Student: The target is an AraC-type DNA-binding protein from Caulobacter sp. UNC279MFTsu5.1: MDDNAARPVKSRPGGLAPWQERKVLHHVSEHLGRSIQIRDLAGLTGLSVGHFSRRFRGSFGLTPRAYLIRRRLEYAKTLLMQTPSHLCQIALASGFSDQSHMSRTFQAIVGSTPTRWRRERAPHPTP

The starting antibody Fv, numbered sequentially along each chain, is: VH: QVQLKQSGPGLVQPGGSLSITCTVSGFSLKEFDMHWVRQSPGKGLEWLGVIERTGISLYNTPFTSRLSINKDNSKSQVFFKMNSLQSNDTAIYYCARLQGLEPDKMAYWGQGTLVTVSA VL: DIQMTQSPVILSVSPGERVSFSCRASQSILIDVHWYQQRTNGSPRLLIKYADLSLSGIPSRFSGSGSGTDFTLSINSVESEDIADYYCQQRYHFPYTFGAGTKLELK

Backbone model:
Amino acid sequence: MDDNAARPVKSRPGGLAPWQERKVLHHVSEHLGRSIQIRDLAGLTGLSVGHFSRRFRGSFGLTPRAYLIRRRLEYAKTLLMQTPSHLCQIALASGFSDQSHMSRTFQAIVGSTPTRWRRERAPHPTP
Amino acid sequence: QVQLKQSGPGLVQPGGSLSITCTVSGFSLKEFDMHWVRQSPGKGLEWLGVIERTGISLYNTPFTSRLSINKDNSKSQVFFKMNSLQSNDTAIYYCARLQGLEPDKMAYWGQGTLVTVSA
Amino acid sequence: DIQMTQSPVILSVSPGERVSFSCRASQSILIDVHWYQQRTNGSPRLLIKYADLSLSGIPSRFSGSGSGTDFTLSINSVESEDIADYYCQQRYHFPYTFGAGTKLELK
């Protein structure tokens, strides 16, 4: 074994261990439409918030916050396409604080407002 | 103690409607999504839809035109209604809480409601 | 829709043997697979969630593994009470979908 191979892996952020990824994915999946604190995710892994964030990026390619936002936007898209629900209800169901928060985030990442996005993709017109 | 209790079995004529009430205890419908699943000899377990804690209902695509799921949080009741039943809709219908949260991470299923659509 | 393919259709074993149930997803579902046991005339009973997390009260002989598309439920020493149908379910995307099941029976 190369004695220096262990040192470079330890001195650069690697990914989370498989058991850590599982605990994080479990928690995110169960709480996606609810409040999720980054420190709680770090606690599941036994890492400090800073160390967790670096290793999370190694595993998922995104910061924990960016990852949560993208997961929540995918869920919001599902509700926009498959239900006639009002945007305020969809925002809450998707884990956003309110409609304005969802709309700003949706536009920043998806490239259009939720209303326009739904109008272009929903199988029936919405009022 | 968490319990899900469904209204009794049904006999439905072809083209008729099905209504099942799922009454829950031990948790609030404001806090948990409620799912509906049916089981038939031909198709096995089939997810039909959900009413989320927020009140949004989402249906499996084949059922969107004839299925309605509603709830009354204050009565702890979920209402399942499906129209235009045919013989291949004969199945046991379940309500279920599929996800738990700390401290109670368990899943809970109703006892099932046998629905028979006569030929 | 995400299809869940279970194999084999039937497992016939003697008490005390190790068995494994296979479940394959038509696309990656990360770890969002859940395993149910259903005895004759019973409601489904959740055994394992998120691929490998056992629920309270589930015998330790049950375990789950896998991620991505390939998942396994194992019983390391089958007992007669384990005779049942076993189903996997994905909860990664709506609609949630189940596999067709594997029947476990004794020789």
């Amino acid at each position: 074994m190369d004695d220096n191979a262990a040192r470079p892996v330890k001195s650069r952020p690697g990914g989370l261990a498989p058991w850590q990824e599982r605990k994080v994915l479990h928690h995110v999946s169960e709480h996606l439409g609810r409040s999720i604190q980054i420190r709680d995710l770090a606690g599941l892994t036994g890492l400090s918030v800073g160390h967790f964030s670096r290793r999370f990026r190694g595993s998922f390619g995104l910061t924990p916050r960016a990852y949560l936002i993208r997961r929540r936007l995918e869920y919001a898209k599902t509700l926009l396409m498959q239900t006639p629900s009002h945007l305020c209800q969809i925002a809450l169901a998707s884990g956003f604080s309110d409609q304005s928060h969802m709309s700003r985030t949706f536009q920043a990442i998806v490239g259009s407002t939720p209303t326009r996005w739904r109008r272009e993709r929903a199988p029936h017109p919405t009022p | 103690q968490v319990q899900l209790k469904q209204s009794g079995p049904g006999l439905v004529q072809p083209g008729g409607s099905l209504s099942i009430t799922c009454t829950v205890s031990g948790f609030s419908l404001k806090e948990f999504d409620m799912h509906w699943v049916r089981q038939s000899p031909g198709k096995g377990l089939e997810w039909l839809g959900v009413i989320e804690r927020t009140g949004i209902s989402l249906y499996n695509t084949p059922f969107t035109s004839r299925l309605s799921i509603n709830k009354d949080n204050s009565k702890s009741q979920v209402f399942f209604k499906m129209n235009s039943l045919q013989s291949n809709d004969t199945a046991i219908y379940y309500c279920a809480r599929l996800q738990g949260l700390e401290p109670d991470k368990m899943a809970y299923w109703g006892q099932g409601t046998l629905v028979t659509v006569s030929a | 829709d995400i299809q869940m393919t279970q194999s084999p259709v039937i497992l016939s074993v003697s008490p005390g043997e190790r068995v494994s149930f296979s479940c394959r997803a038509s696309q990656s579902i990360l770890i969002d697979v859940h395993w149910y046991q259903q005895r004759t005339n019973g409601s489904p009973r959740l055994l394992i969630k998120y691929a490998d997390l056992s629920l309270s009260g589930i015998p330790s002989r049950f375990s789950g593994s896998g991620s991505g598309t390939d998942f396994t439920l194992s019983i390391n020493s089958v007992e007669s009470e384990d005779i049942a149908d076993y189903y996997c379910q994905q909860r990664y995307h709506f609609p949630y979908t189940f596999g067709a099941g594997t029947k476990l029976e004794l020789k």

How does it sit?

Tutor: All structures and outcomes here are computed predictions, not measurements. Heavy-chain Ile56 nestles among target Leu79, Thr83, Ser85, Gln89 and Ile90, while heavy-chain Glu31, Arg53 and Leu101 meet target Arg34. The light chain covers the target helix running through Arg22, His26 and Glu30.

Student: What do light-chain L30E and D52A do?

Tutor: They are predicted to be helpful, and this candidate becomes the current lead. In CDR-L1, Leu30 only grazes target Tyr67, whereas glutamate rests against it and forms a hydrogen bond, which suits a tyrosine hydroxyl. In CDR-L2, Ala52 still touches target Arg22 but gives up a salt bridge. The new bond may outweigh that loss, though neither mutation is tested alone.

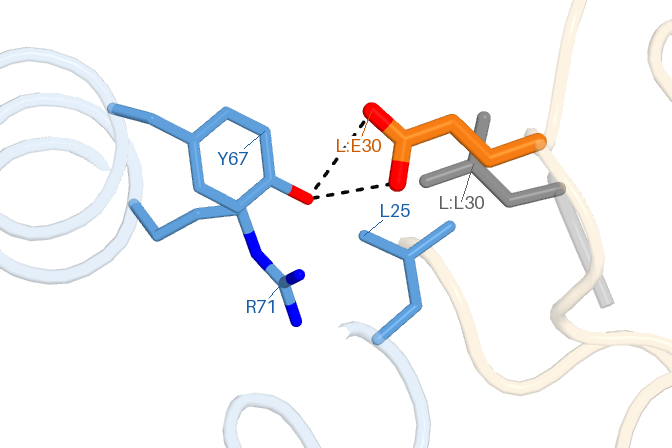
Light-chain L30E, old side chain gray and new orange, with target Leu25, Tyr67 and Arg71 in blue. The close-ups each come from a single predicted structure, whose polar contacts are dashed; the discussion ignores those that don't recur across predictions.

Student: What about heavy-chain R53A with light-chain K49R?

Tutor: That pair is predicted to be very harmful. Arg53 in CDR-H2 hydrogen-bonds to the backbone of target Gly33 and lies against Arg34 despite their like charges. Framework Lys49 just brushes target His26. The mutant cannot be placed reliably, so blaming the loss of arginine's contacts is only an inference.

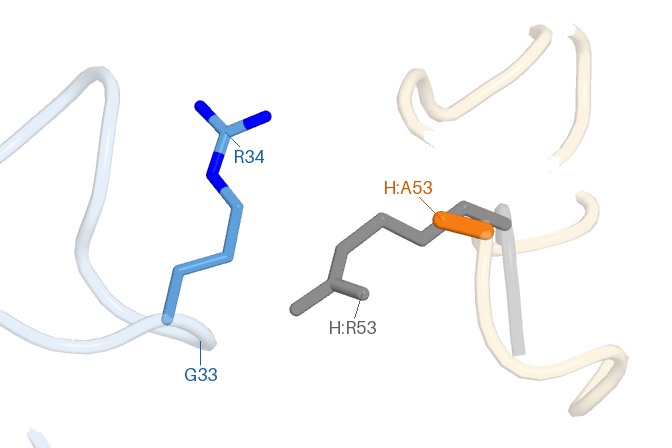
Heavy-chain R53A with target Gly33 and Arg34.

Student: And heavy-chain T54V with light-chain Y92F?

Tutor: This candidate is predicted to be helpful and becomes the current lead, keeping light-chain L30E and D52A. Valine in CDR-H2 touches target Ala93, as threonine does. In CDR-L3, Phe92 settles against target Arg71, where tyrosine has no steady contact. Both mutations remove a hydroxyl, perhaps suiting alanine's methyl and arginine's hydrocarbon stem, but their contributions cannot be separated.

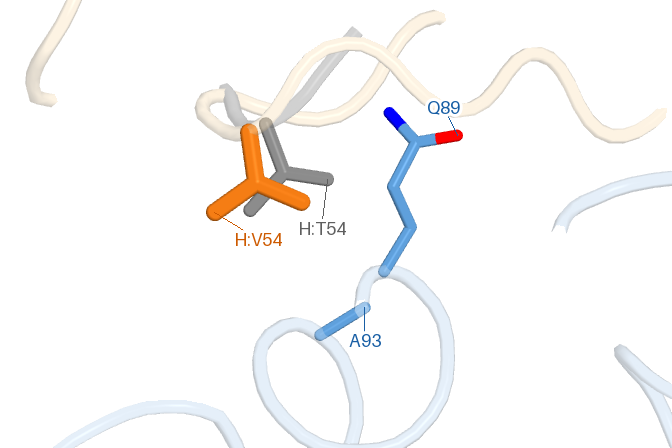
Heavy-chain T54V with target Gln89 and Ala93.

Student: How do heavy-chain E52L and light-chain H93T fare?

Tutor: They are predicted to be harmless, without gain, so the current lead stays. Position 52 in CDR-H2 trades its hydrogen bond and contact with target Tyr75 for nonpolar contact with Leu79, plausibly an even exchange. Light-chain His93 has no stable partner, and threonine only skims target Thr78.

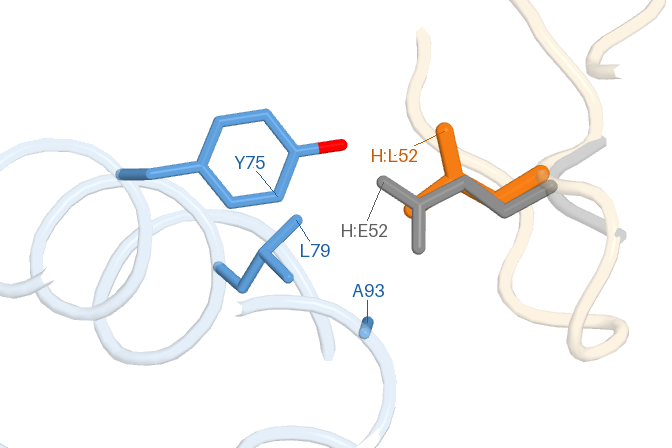
Heavy-chain E52L with target Tyr75, Leu79 and Ala93.

Student: Suppose heavy-chain E52L comes with light-chain A52S?

Tutor: Harmless is again the prediction, and neither is kept. Leucine makes the same trade, while the more polar serine loosens alanine's contact with target Arg22. Salt bridges appear elsewhere as other contacts fade, which may balance out.

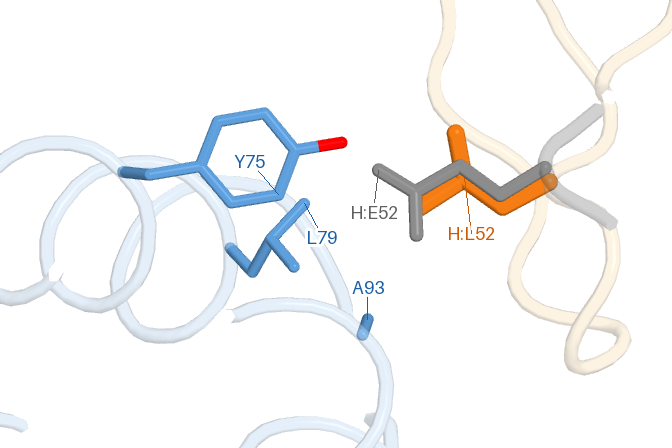
Heavy-chain E52L beside target Tyr75, Leu79 and Ala93.

Student: And heavy-chain E52L with light-chain D32S?

Tutor: This too is predicted to be harmless, leaving the current lead in place. Leucine again favors target Leu79 over Tyr75. Asp32 in CDR-L1 hardly reaches target Ser29, so probably little is lost when serine makes no lasting contact.

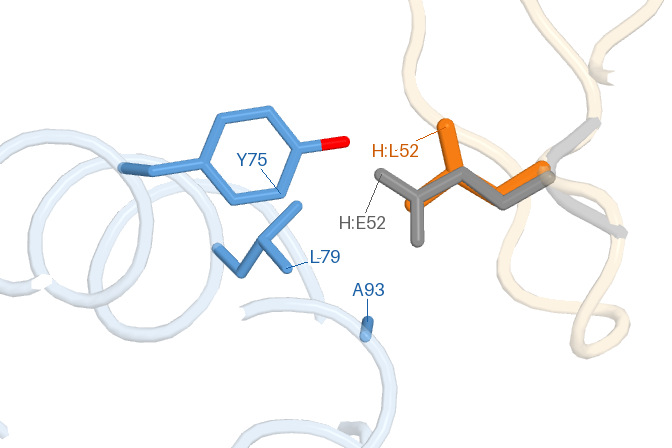
Heavy-chain E52L near target Tyr75, Leu79 and Ala93.

Student: What happens with heavy-chain E31Y and light-chain K49N?

Tutor: They are predicted to be harmful. Tyrosine in CDR-H1 keeps the backbone hydrogen bond to target Arg34 but removes a negative charge near it. Asparagine loses lysine's faint touch on target His26, and heavy-chain Gly100 and Leu101 lose their backbone bonds to target Glu30. Those bonds or poorer charge matching could explain the cost.

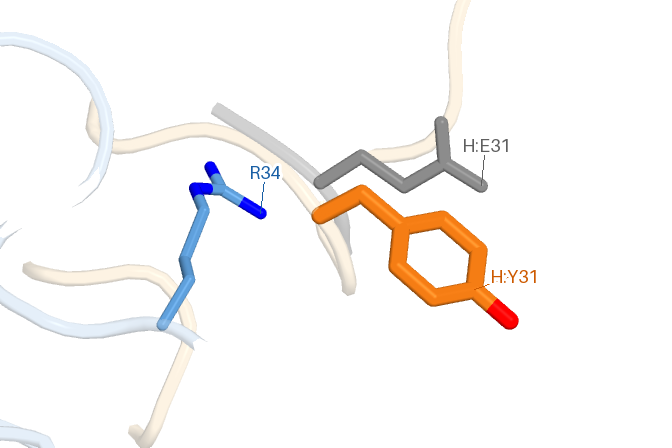
Heavy-chain E31Y with target Arg34.

Student: How about heavy-chain E52D and light-chain I29V?

Tutor: The pair is predicted to be harmless and is not carried forward. The shorter aspartate loses the hydrogen bond to target Tyr75, suggesting that bond is dispensable. Neither isoleucine nor valine at light-chain 29 engages the target consistently.

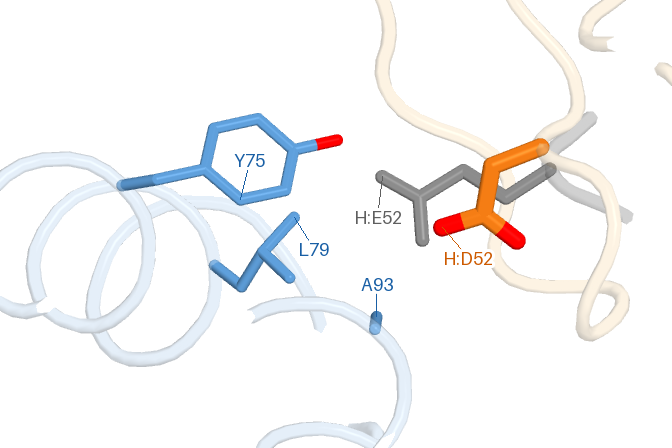
Heavy-chain E52D with target Tyr75, Leu79 and Ala93.

Student: And heavy-chain E52R with light-chain D32N?

Tutor: These are predicted to be strongly harmful. Yet arginine, like glutamate, touches and hydrogen-bonds to target Tyr75, and asparagine turns a marginal contact with target Ser29 into a hydrogen bond. These contacts don't explain the result. A long, positive side chain may fit poorly at heavy-chain 52, but its effect is not isolated.

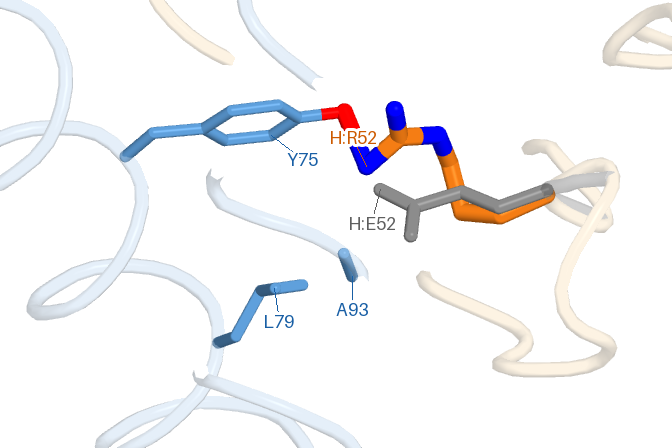
Heavy-chain E52R with target Tyr75, Leu79 and Ala93.

Student: What of heavy-chain G100R with light-chain F94H?

Tutor: A harmful effect is predicted. In CDR-L3, Phe94 leans on target Thr78 and Gln82, whereas the smaller, more polar histidine meets Tyr75. In CDR-H3, arginine keeps glycine's backbone bond to target Glu30, but heavy-chain Gln99 loses its contact with that residue and Leu101 its bond. Added bulk may disturb the loop, though either mutation could be responsible.

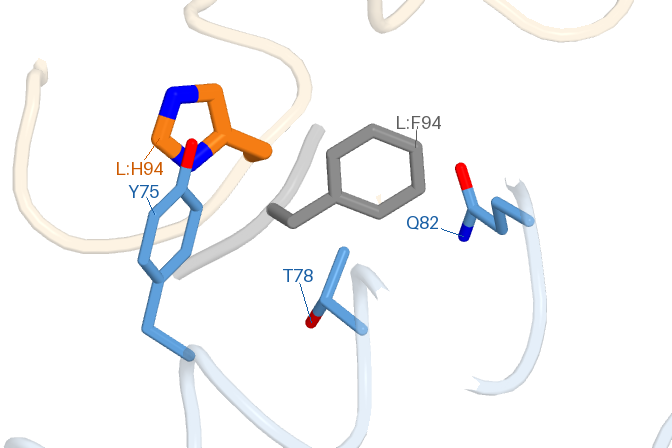
Light-chain F94H with target Tyr75, Thr78 and Gln82.

Student: What if light-chain F94H accompanies light-chain Y50N?

Tutor: That combination is predicted to be harmful. Tyr50 in CDR-L2 spans target His26, Ser29 and Glu30, hydrogen-bonding to the last. Asparagine touches target His26 and bonds to Ser29, but probably cannot replace the ring's breadth. Histidine again shifts to target Tyr75 and may share the blame.

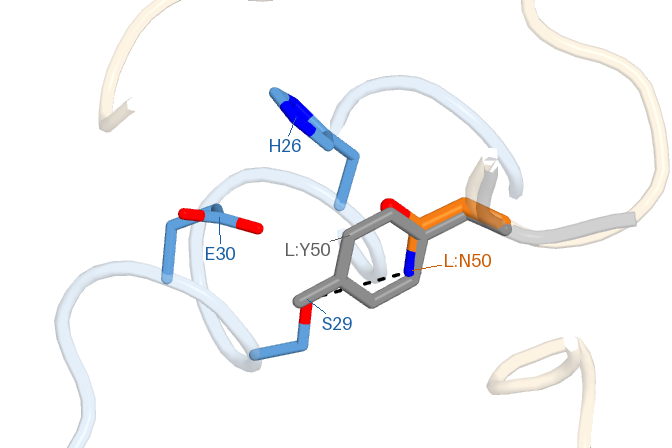
Light-chain Y50N with target His26, Ser29 and Glu30.

Student: And heavy-chain I56Y with light-chain Y50T?

Tutor: They are predicted to be very harmful. Of the target patch around heavy-chain Ile56, tyrosine retains only Gln89, suggesting its ring cannot fit where isoleucine meets target Leu79 and Ile90. Threonine keeps target His26 but lets go of Ser29 and Glu30. Both patches lose contact, so either may matter.

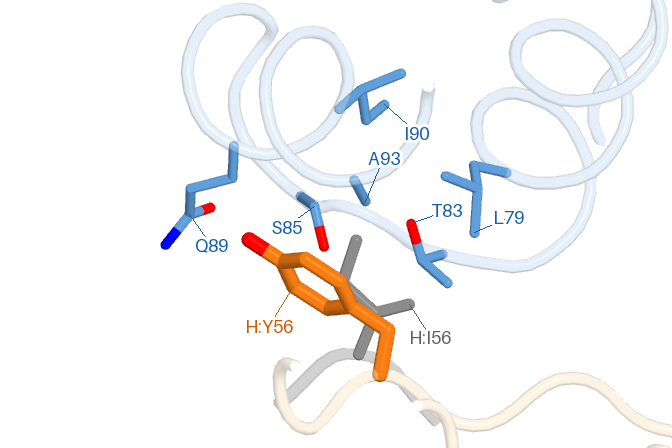
Heavy-chain I56Y with target Leu79, Thr83, Ser85, Gln89 and Ile90.

Student: Where do heavy-chain S57N and G100R leave things?

Tutor: The prediction is that they are severely harmful. Position 57 in CDR-H2 only grazes target Thr83 before and after, and position 100 keeps its backbone bond to target Glu30. Heavy-chain Leu58 parts from target Thr83, and heavy-chain Gln99 from target Glu30. Loop strain is possible, but these modest changes hardly explain so large a cost.

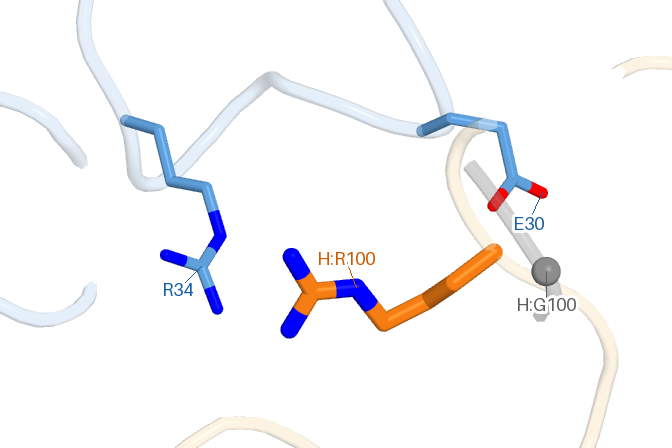
Heavy-chain G100R with target Glu30 and Arg34.

Student: What do light-chain I31Y and Y50D bring?

Tutor: This candidate is predicted to be very harmful. Tyrosine in CDR-L1 keeps isoleucine's contacts with target Arg22 and Leu25 and adds a hydrogen bond to Glu21. Aspartate bonds to target His26, but replaces the broad ring with a negative charge near target Glu30. Repulsion and lost coverage plausibly outweigh the new bonds.

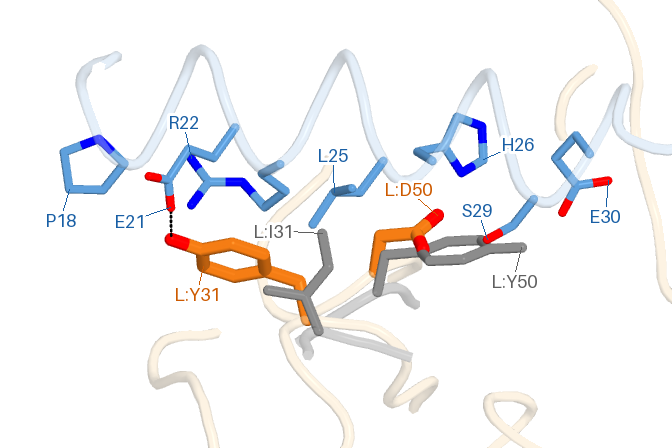
Light-chain I31Y and Y50D with target Glu21, Arg22, Leu25, His26 and Glu30.

Student: How does heavy-chain E52L do with heavy-chain E102P?

Tutor: Together they are predicted to be harmless, and the current lead stands. Leucine again swaps target Tyr75 for Leu79. Glu102 in CDR-H3 scarcely meets target His26, so proline's lack of contact probably costs little.

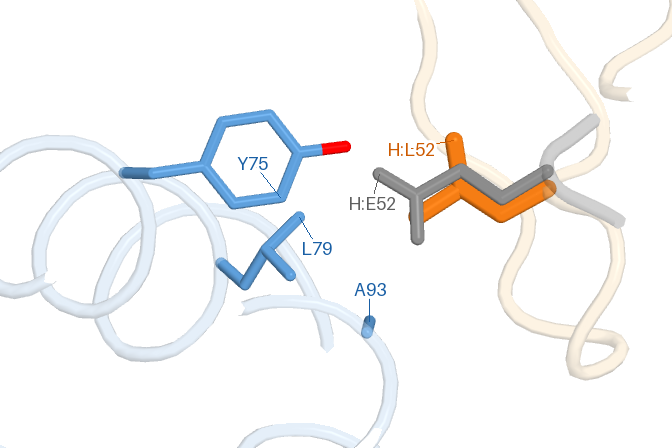
Heavy-chain E52L alongside target Tyr75, Leu79 and Ala93.

Student: And heavy-chain P103K with light-chain F92D?

Tutor: These are predicted to be highly harmful. Pro103 in CDR-H3 rests on target His26, while lysine finds no steady partner. Aspartate abandons phenylalanine's contact with target Arg71 for a salt bridge to Arg7. That bridge apparently cannot make up for the lost ring contacts, or perhaps proline's rigidity.

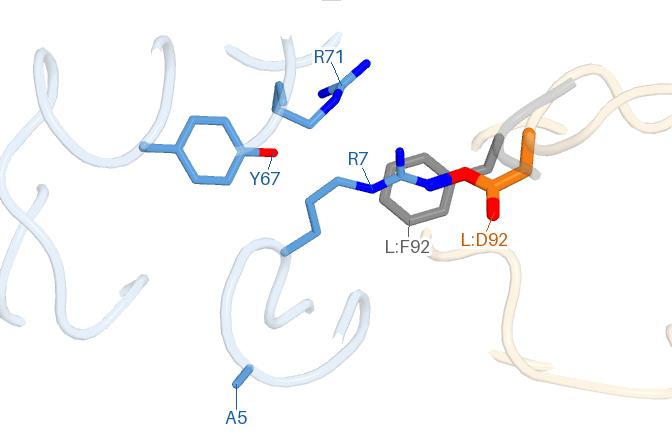
Light-chain F92D with target Arg7, Tyr67 and Arg71.

Student: Which design is best overall?

Tutor: The one carrying light-chain L30E, D52A and Y92F with heavy-chain T54V. Its interface is confidently modelled, and it is predicted to be far better than the start: VH: QVQLKQSGPGLVQPGGSLSITCTVSGFSLKEFDMHWVRQSPGKGLEWLGVIERVGISLYNTPFTSRLSINKDNSKSQVFFKMNSLQSNDTAIYYCARLQGLEPDKMAYWGQGTLVTVSA VL: DIQMTQSPVILSVSPGERVSFSCRASQSIEIDVHWYQQRTNGSPRLLIKYAALSLSGIPSRFSGSGSGTDFTLSINSVESEDIADYYCQQRFHFPYTFGAGTKLELK

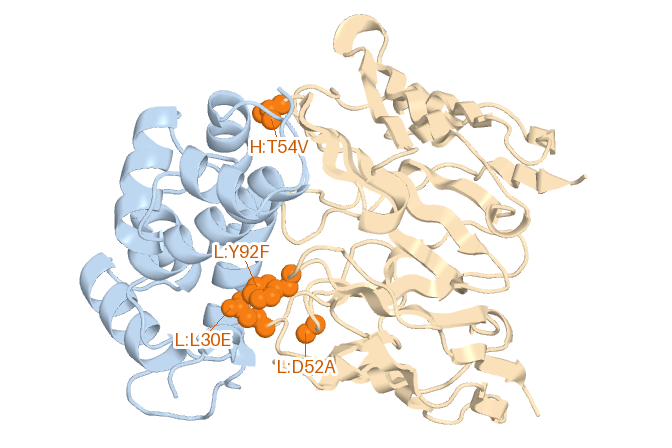
The final complex, target pale blue and binder pale orange, with side chains that differ from the start as orange spheres.

Student: So what does this target want from a binder?

Tutor: Since mutations come in pairs, single-position preferences are inferred. On the heavy chain, the predictions favor branched, nonpolar Val54, Ile56 and Leu58 against the target surface around Leu79 and Ala93, plus Arg53 beside target Gly33. They also favor keeping heavy-chain Gly100 and Pro103 by target Glu30 and His26. On the light chain, they favor glutamate at 30 for target Tyr67, a small residue at 52, and aromatic rings at 50, 92 and 94.

Heavy-chain 52 tolerates glutamate, aspartate or leucine. The predictions argue against arginine there or at heavy-chain 100, a bulky ring at heavy-chain 56, and small or acidic replacements for light-chain Tyr50, even when new hydrogen bonds appear.